Mutations at the interface between an antibody Fv and a CAP domain-containing protein

A histidine, placed where a helix gives way to a loop, marked the site on the target, a CAP domain-containing protein from Cryomorphaceae. All structures and binding effects were computed with a model rather than measured.

Target sequence: MTDTVVCISENEKSLADLINEYRTTHGLQPVTLSASLTEVAQLHVRDLIEKKPYDENGKCNMHSWSKGEKWSGCCYNSGDDGDCMWNKPREINSYQGDGYEIVMAQFNSQFPDKEVSALDALNSWKKSPRHNAVLLNKEIWKSTEYKAMGVGIYKGFAAVWLGEELDFQGEPNVCSN

Starting Fv: VH: QVQLTESGPGLVAPSQSLSITCTVSGFSLEDYAVHWVRQPPGKGLEWLVVIGVEGNTNYNSALKSRLSISKDNSKSQVFLKMNSLQTDDTAMYYCARYAEQFYWGQGTTLTVSS VL: DIELTQSPATLSVTPGDSVSLSCRASQSISSFLHWYQQKSHESPRLLIKYATRLESGIPSRFSGSGSGTDFTLSINSVETEDFGMYFCQQYFGLSATFGGGTKLEIK

Computed backbone of the complex, before any changes:
Amino acid sequence: MTDTVVCISENEKSLADLINEYRTTHGLQPVTLSASLTEVAQLHVRDLIEKKPYDENGKCNMHSWSKGEKWSGCCYNSGDDGDCMWNKPREINSYQGDGYEIVMAQFNSQFPDKEVSALDALNSWKKSPRHNAVLLNKEIWKSTEYKAMGVGIYKGFAAVWLGEELDFQGEPNVCSN
Amino acid sequence: QVQLTESGPGLVAPSQSLSITCTVSGFSLEDYAVHWVRQPPGKGLEWLVVIGVEGNTNYNSALKSRLSISKDNSKSQVFLKMNSLQTDDTAMYYCARYAEQFYWGQGTTLTVSS
Amino acid sequence: DIELTQSPATLSVTPGDSVSLSCRASQSISSFLHWYQQKSHESPRLLIKYATRLESGIPSRFSGSGSGTDFTLSINSVETEDFGMYFCQQYFGLSATFGGGTKLEIK
């Protein structure tokens, strides 16, 4: 079978649900899960673990990507207006909308392969004013309407994409077993 | 403890206006949105409006022309107004905070009758 | 606004029966549908969120299914405390709406 179906783990589903509960608690609309943006988020967190395209000095931050079969390498930092990070959905799949990524890392030295919990990931972003502004459509995101959300968790990395267009590929299923 | 308490006029004549206040305690209006929901006697729930943390609002479209909502964070109060009342506006009116579970107020009864 | 149509309006059953309650949306709402129970003179109680997720503390005899426009609340082996009103509620559109309700009553 050549059809790879994007699926989400229970932890990833919990992250999406917690974000939508946070948004609706603040009187905002929930954001529909997107199979396309979930694929992007999942590939990114795997790339962050396996290839480590970022560095300790922050020249390439955690929005950076290694070169893959279907996508270009990207060294991203906050002072760079380059589009390489923003173009990852279009490089990986058919999603054409603009979007925004938030990413966090949390590792336990005794259990380096343990996944960050959905709650810990959300709490980390809530404590960061800029990430919180993305989640709650504050500041420069006030005029942005999110229509698609992708989630990815792999070991100590969690990533969320929030896209401005509907994903015509639909929502991901929960993974079997 | 989370509490929401509605205060309203009880009885109003047709064509007049309703003004109801929701006073909240145990949480901040800077952290939670507040909704208004009504329930006519013996009937189902009808959602009316939400006011969000940032003052953002969404209204039941069938009633939007007659509804307005505002809040005062410093007083922990949310204000609902409804114009052009008719007898079928007779209902129990609730304010509620909802996220993981609804925390309903006690409700206040409005009767619209001449 | 998105209308929710619940059926049947009334469902009369004997304790021990299994039942299904229907909620239909006027347009797709993805999985953004919640189910509530309301007993006489009480505030509504959340049972199921996001169509399928059982709320903490709710008995496992309750389950939810569906996405898009057609949703079902199932109660496996109804108990006497389950009689009352059941409402679906959506928050996908610009405004939230409730269904008209299904009354579950003893036969």

Numbering is sequential along each chain. Binder residues carry H: (heavy) or L: (light), and target residues have no prefix. Initially, H:A33 and H:V53 made backbone hydrogen bonds with T25 and H26, respectively, while L:F32 lay against P30, V31 and T32. Salt bridges joined H:E54 to K138, L:K49 to E21 and L:R53 to D17.

Following H:E30T and H:G52F, predicted binding was greatly enhanced. The glycine had only grazed H26 and G27, whereas phenylalanine packed against both and against T25, plausibly filling empty space. H:V53 switched its backbone bond to T25 and H:E54 gained a hydrogen bond to H26, while H:Y32 and H:A33 loosened from T25. Neither residue at H:30 made steady contact. This variant became the current lead.

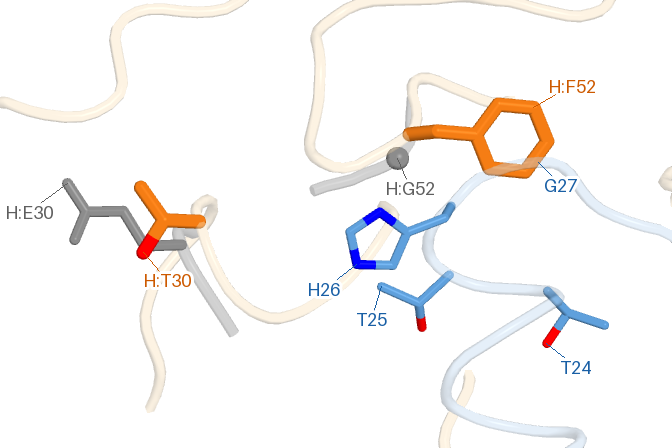
H:G52F and H:E30T with T24 to G27, the old binder overlaid on the new pose (old side chains gray, new orange, target blue). Throughout, dashed lines are the polar contacts of just the one model drawn; only those that persist from model to model count as bonds in the text.

With H:F52T and H:E54D in place, the binder was predicted to fall far short of the current lead. Threonine reached only G27, and aspartate traded the H26 contacts for a salt bridge with K138. The backbone bonds reverted to their starting arrangement, suggesting that the ring had supported the newer one.

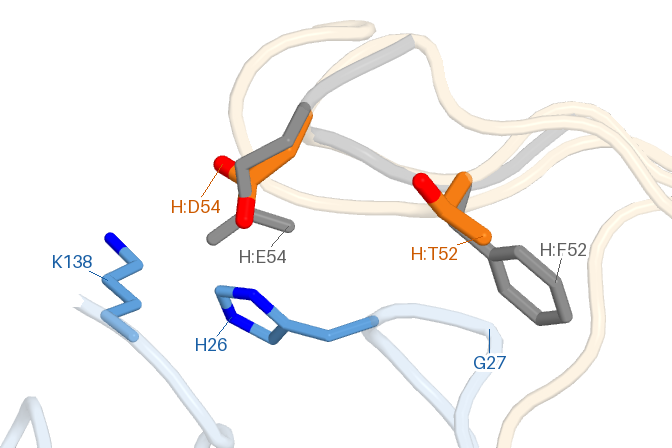
H:F52T and H:E54D with H26, G27 and K138, the old binder overlaid on the new pose.

Our model estimated that H:D31N and H:E54T sharply diminished binding. H:D31 had only brushed T25, while H:E54 had bonded to H26. Threonine may be too short for that bond, but the variant could not be placed reliably.

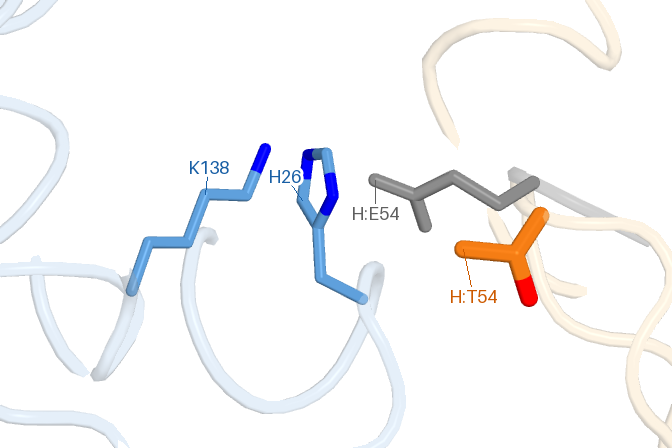
H:E54T with H26 and K138, overlaid on the earlier pose.

Carrying L:S30M and L:F92T, the modelled complex appeared less stable than the current lead. Methionine gave up the serine's hydrogen bond to T32, and threonine only skimmed Q29, where the ring had packed. A new salt bridge from L:K49 to D17 apparently did not compensate.

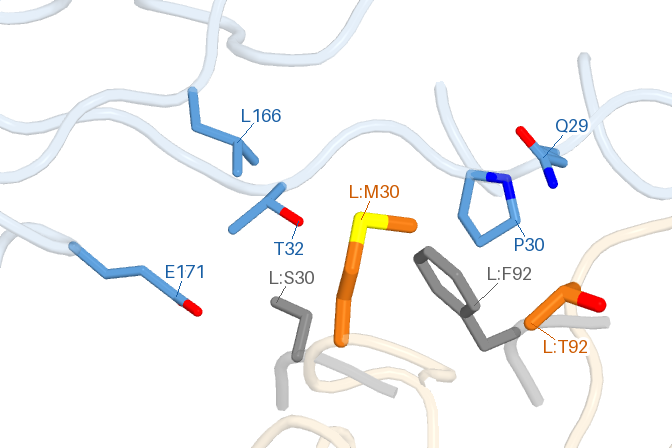
L:F92T and L:S30M with Q29, P30, T32 and L166.

Following H:Y32H and H:F52S, computed binding was greatly reduced. Histidine sat more firmly on T25 than tyrosine had, but serine retained only G27 of the phenylalanine's partners. The backbone bonds again reverted and H:E54 lost its bond to H26, consistent with a need for bulk at H:52.

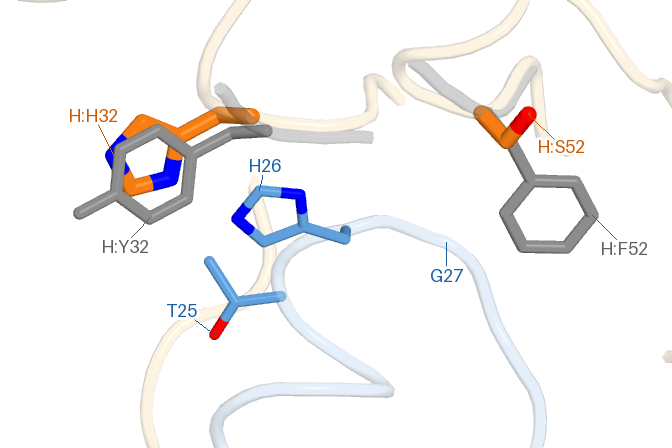
H:F52S and H:Y32H with T25 to G27, the old binder overlaid on the new pose.

With H:D31G and L:Y50W in place, the binder was expected to underperform the current lead. Contact between H:31 and T25 stayed marginal. L:Y50 had rested on D17, whereas tryptophan only grazed D17 and P30, perhaps because the larger ring fitted poorly.

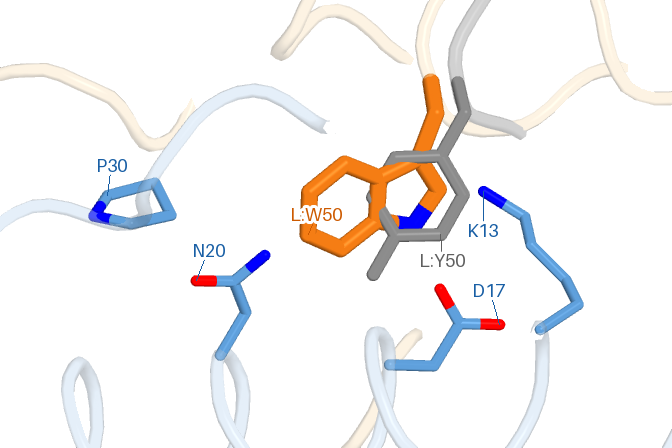
L:Y50W with K13, D17, N20 and P30.

Our model estimated that H:F52W and H:A99V severely weakened binding. Both mutations enlarged residues already touching the target, H:F52 at T25 to G27 and H:A99 at E21. Crowding was a possible cause, although no dependable structure emerged to show it.

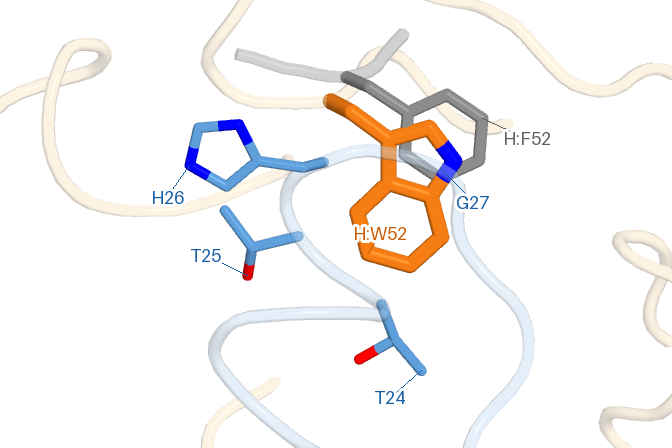
H:F52W with T24 to G27, overlaid on the earlier pose.

Carrying H:A33T and H:V53Q, the predicted complex appeared far less stable than the current lead. H:A33 had lightly touched T25, and H:V53 had packed against T25 and H26. Larger polar side chains may not suit this close approach, but the new contacts were uncertain.

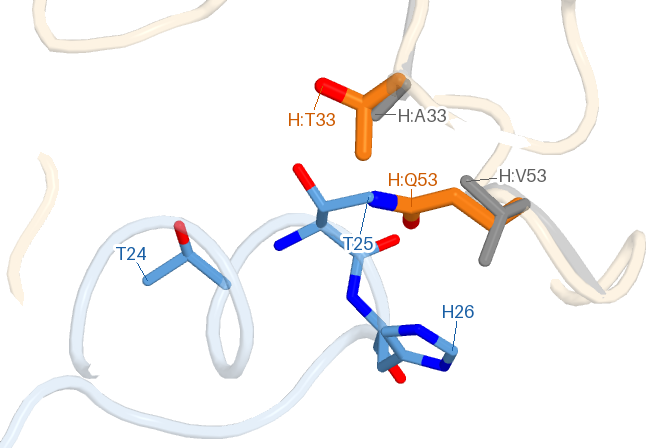
H:V53Q and H:A33T with T24 to H26, overlaid on the earlier pose.

Following H:V53N and L:L94S, predicted binding dropped steeply. Polar residues replaced the valine on T25 and H26 and the leucine on L28 and Q29. Without a reliable pose, lost nonpolar packing remained only a plausible explanation.

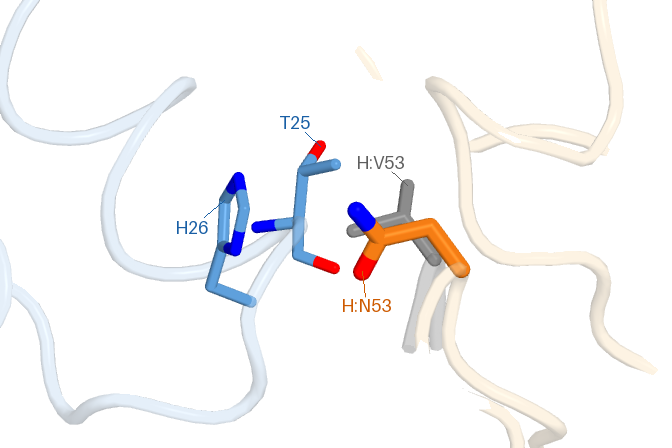
H:V53N with T25 and H26, overlaid on the earlier pose.

With H:A33L, L:S30R, L:F32I and L:R53Q in place, the binder was predicted to trail the current lead by a wide margin. The mutations added bulk beside T25 and removed the hydroxyl bonded to T32, the ring on P30 to T32 and the charge paired with D17. The variant had no trustworthy placement, and these effects could not be separated.

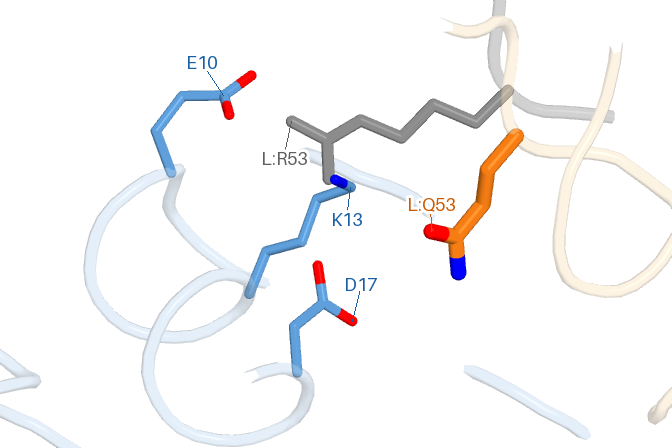
L:R53Q with E10, K13 and D17.

Our model estimated that H:E100L, H:F102A, L:R53T and L:F92Y boosted binding. Glutamate at H:100 had lacked a steady partner, whereas leucine packed against D17, L18 and E21, probably because it could meet their carbon atoms without repelling the acids. L:R53T gave up the D17 salt bridge but also removed a positive charge near K13. L:Y92 kept the packing on Q29, H:102 still made no lasting contact, and H:A33 gained a backbone hydrogen bond to T25. All four mutations were carried forward.

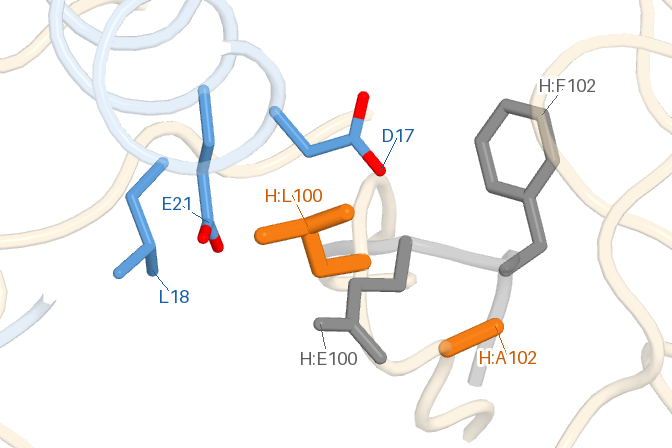
H:E100L and H:F102A with D17, L18 and E21.

Carrying H:F52L, H:E54M, H:L100N and L:Y91R, the modelled complex appeared much less stable than the current lead. Leucine at H:52 kept only G27, and methionine lost the glutamate's links to H26 and K138. Asparagine exchanged packing along the helix for a backbone hydrogen bond to E21, while arginine lost the tyrosine's contact with T24.

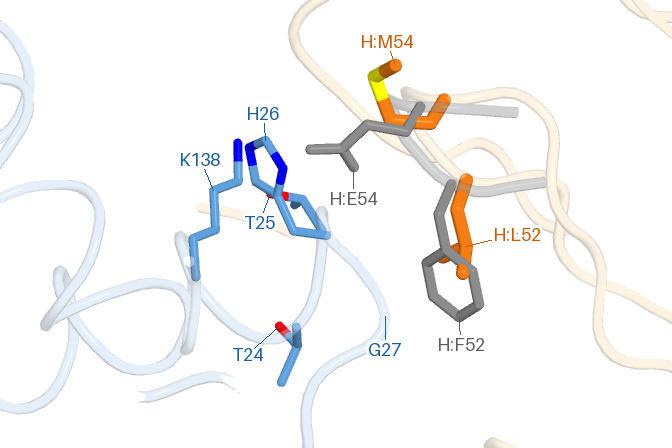
H:F52L and H:E54M with T24 to G27 and K138.

Following L:I29V and L:Y50D, predicted binding was enhanced. Neither residue at L:29 held the target, and aspartate replaced the tyrosine's packing on D17 with a like charge nearby, so the local contacts did not explain the gain. Elsewhere, H:D31 gained a backbone hydrogen bond to T25 and L:Y91 reached P30, while L:S31 lost a bond to E171. This variant became the current lead.

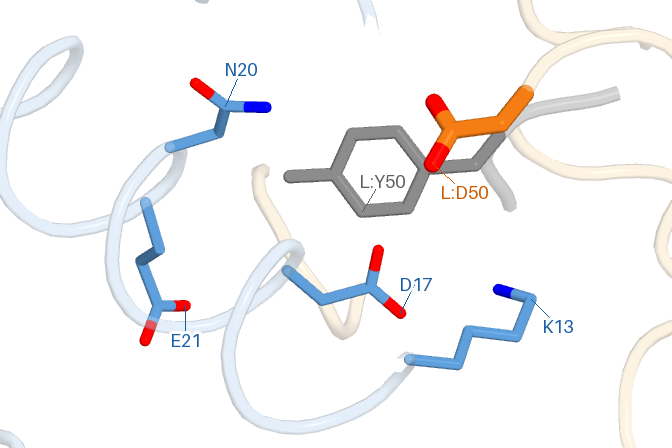
L:Y50D with K13, D17, N20 and E21.

With H:F52L and L:F32M in place, the binder was computed to fall well behind the current lead. One ring had covered T25 to G27 and the other P30 to T32. Flexible side chains may cover these stretches poorly, though the variant's position was unresolved.

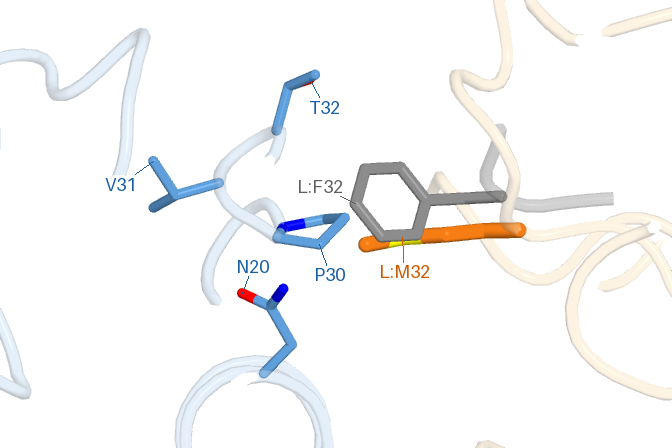
L:F32M with N20, P30, V31 and T32.

Our model estimated that L:S31R and L:F32Y left binding about the same. Arginine, like serine, only brushed E171. Tyrosine kept P30 and gained a hydrogen bond to N20, perhaps offsetting lost packing on V31 and T32 and lost bonds elsewhere to T25 and T32. The current lead was retained.

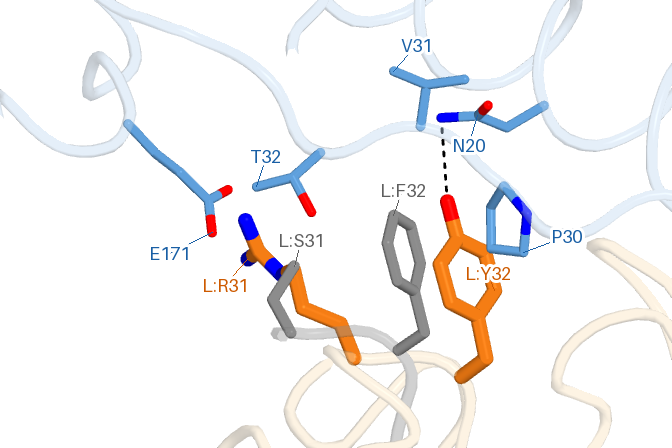
L:F32Y and L:S31R with N20, P30 to T32 and E171.

Carrying H:F52H and L:F32L, the predicted complex appeared far less stable than the current lead. A smaller, more polar ring replaced the phenylalanine over T25 to G27, and the ring over P30 to T32 was removed. Either could have cost packing, but no reliable contacts were obtained.

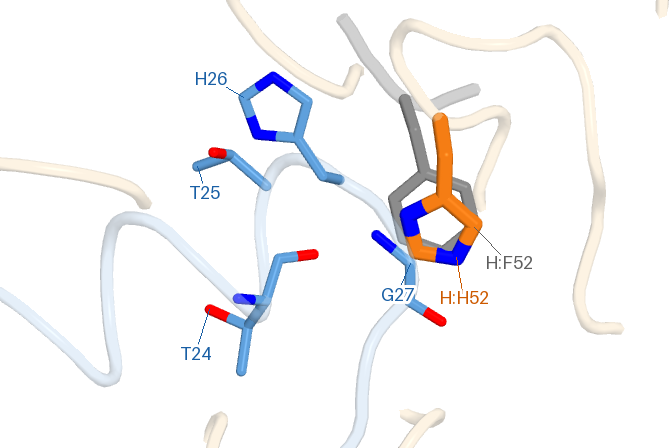
H:F52H with T24 to G27.

Following H:L29V, H:E54D, H:L100E and L:Y92F, computed binding was greatly reduced. H:L29 had made no steady contact. The other mutations shortened the acid reaching H26 and K138, restored a negative charge near D17 and E21, and removed a hydroxyl from the ring on Q29 and P30. Lost reach and repulsion were plausible causes, but the pose was too uncertain to tell.

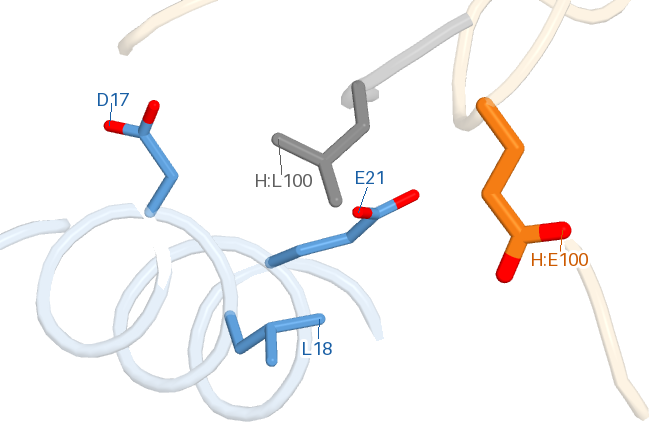
H:L100E with D17, L18 and E21.

The best design combined H:E30T, H:G52F, H:E100L, H:F102A, L:I29V, L:Y50D, L:R53T and L:F92Y. It was predicted to bind far better than the starting Fv, with a confidently modelled interface.

Final Fv: VH: QVQLTESGPGLVAPSQSLSITCTVSGFSLTDYAVHWVRQPPGKGLEWLVVIFVEGNTNYNSALKSRLSISKDNSKSQVFLKMNSLQTDDTAMYYCARYALQAYWGQGTTLTVSS VL: DIELTQSPATLSVTPGDSVSLSCRASQSVSSFLHWYQQKSHESPRLLIKDATTLESGIPSRFSGSGSGTDFTLSINSVETEDFGMYFCQQYYGLSATFGGGTKLEIK

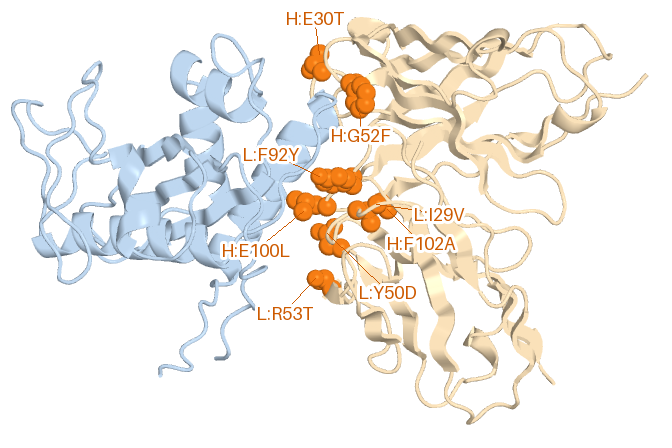
The final complex, with the target pale blue, the binder pale orange and side chains that differ from the start as orange spheres.

Because mutations always came in groups, preferences at single positions remained inferences. At T25 to G27, the predictions favored phenylalanine at H:52, a compact valine at H:53 with its backbone bonded to T25, and a glutamate at H:54 long enough to reach both H26 and K138. Along the acidic helix, they favored nonpolar leucine at H:100. Across the target loop, they favored phenylalanine or tyrosine at L:32, aromatic residues at L:91 and L:92, and leucine at L:94. The L:R53 salt bridge was dispensable, and aspartate at L:50 was accepted despite nearby D17. The predictions argued against smaller or larger replacements for H:F52, polar residues at H:53 or H:100, added bulk at H:33 or H:99, and removal of the ring at L:32.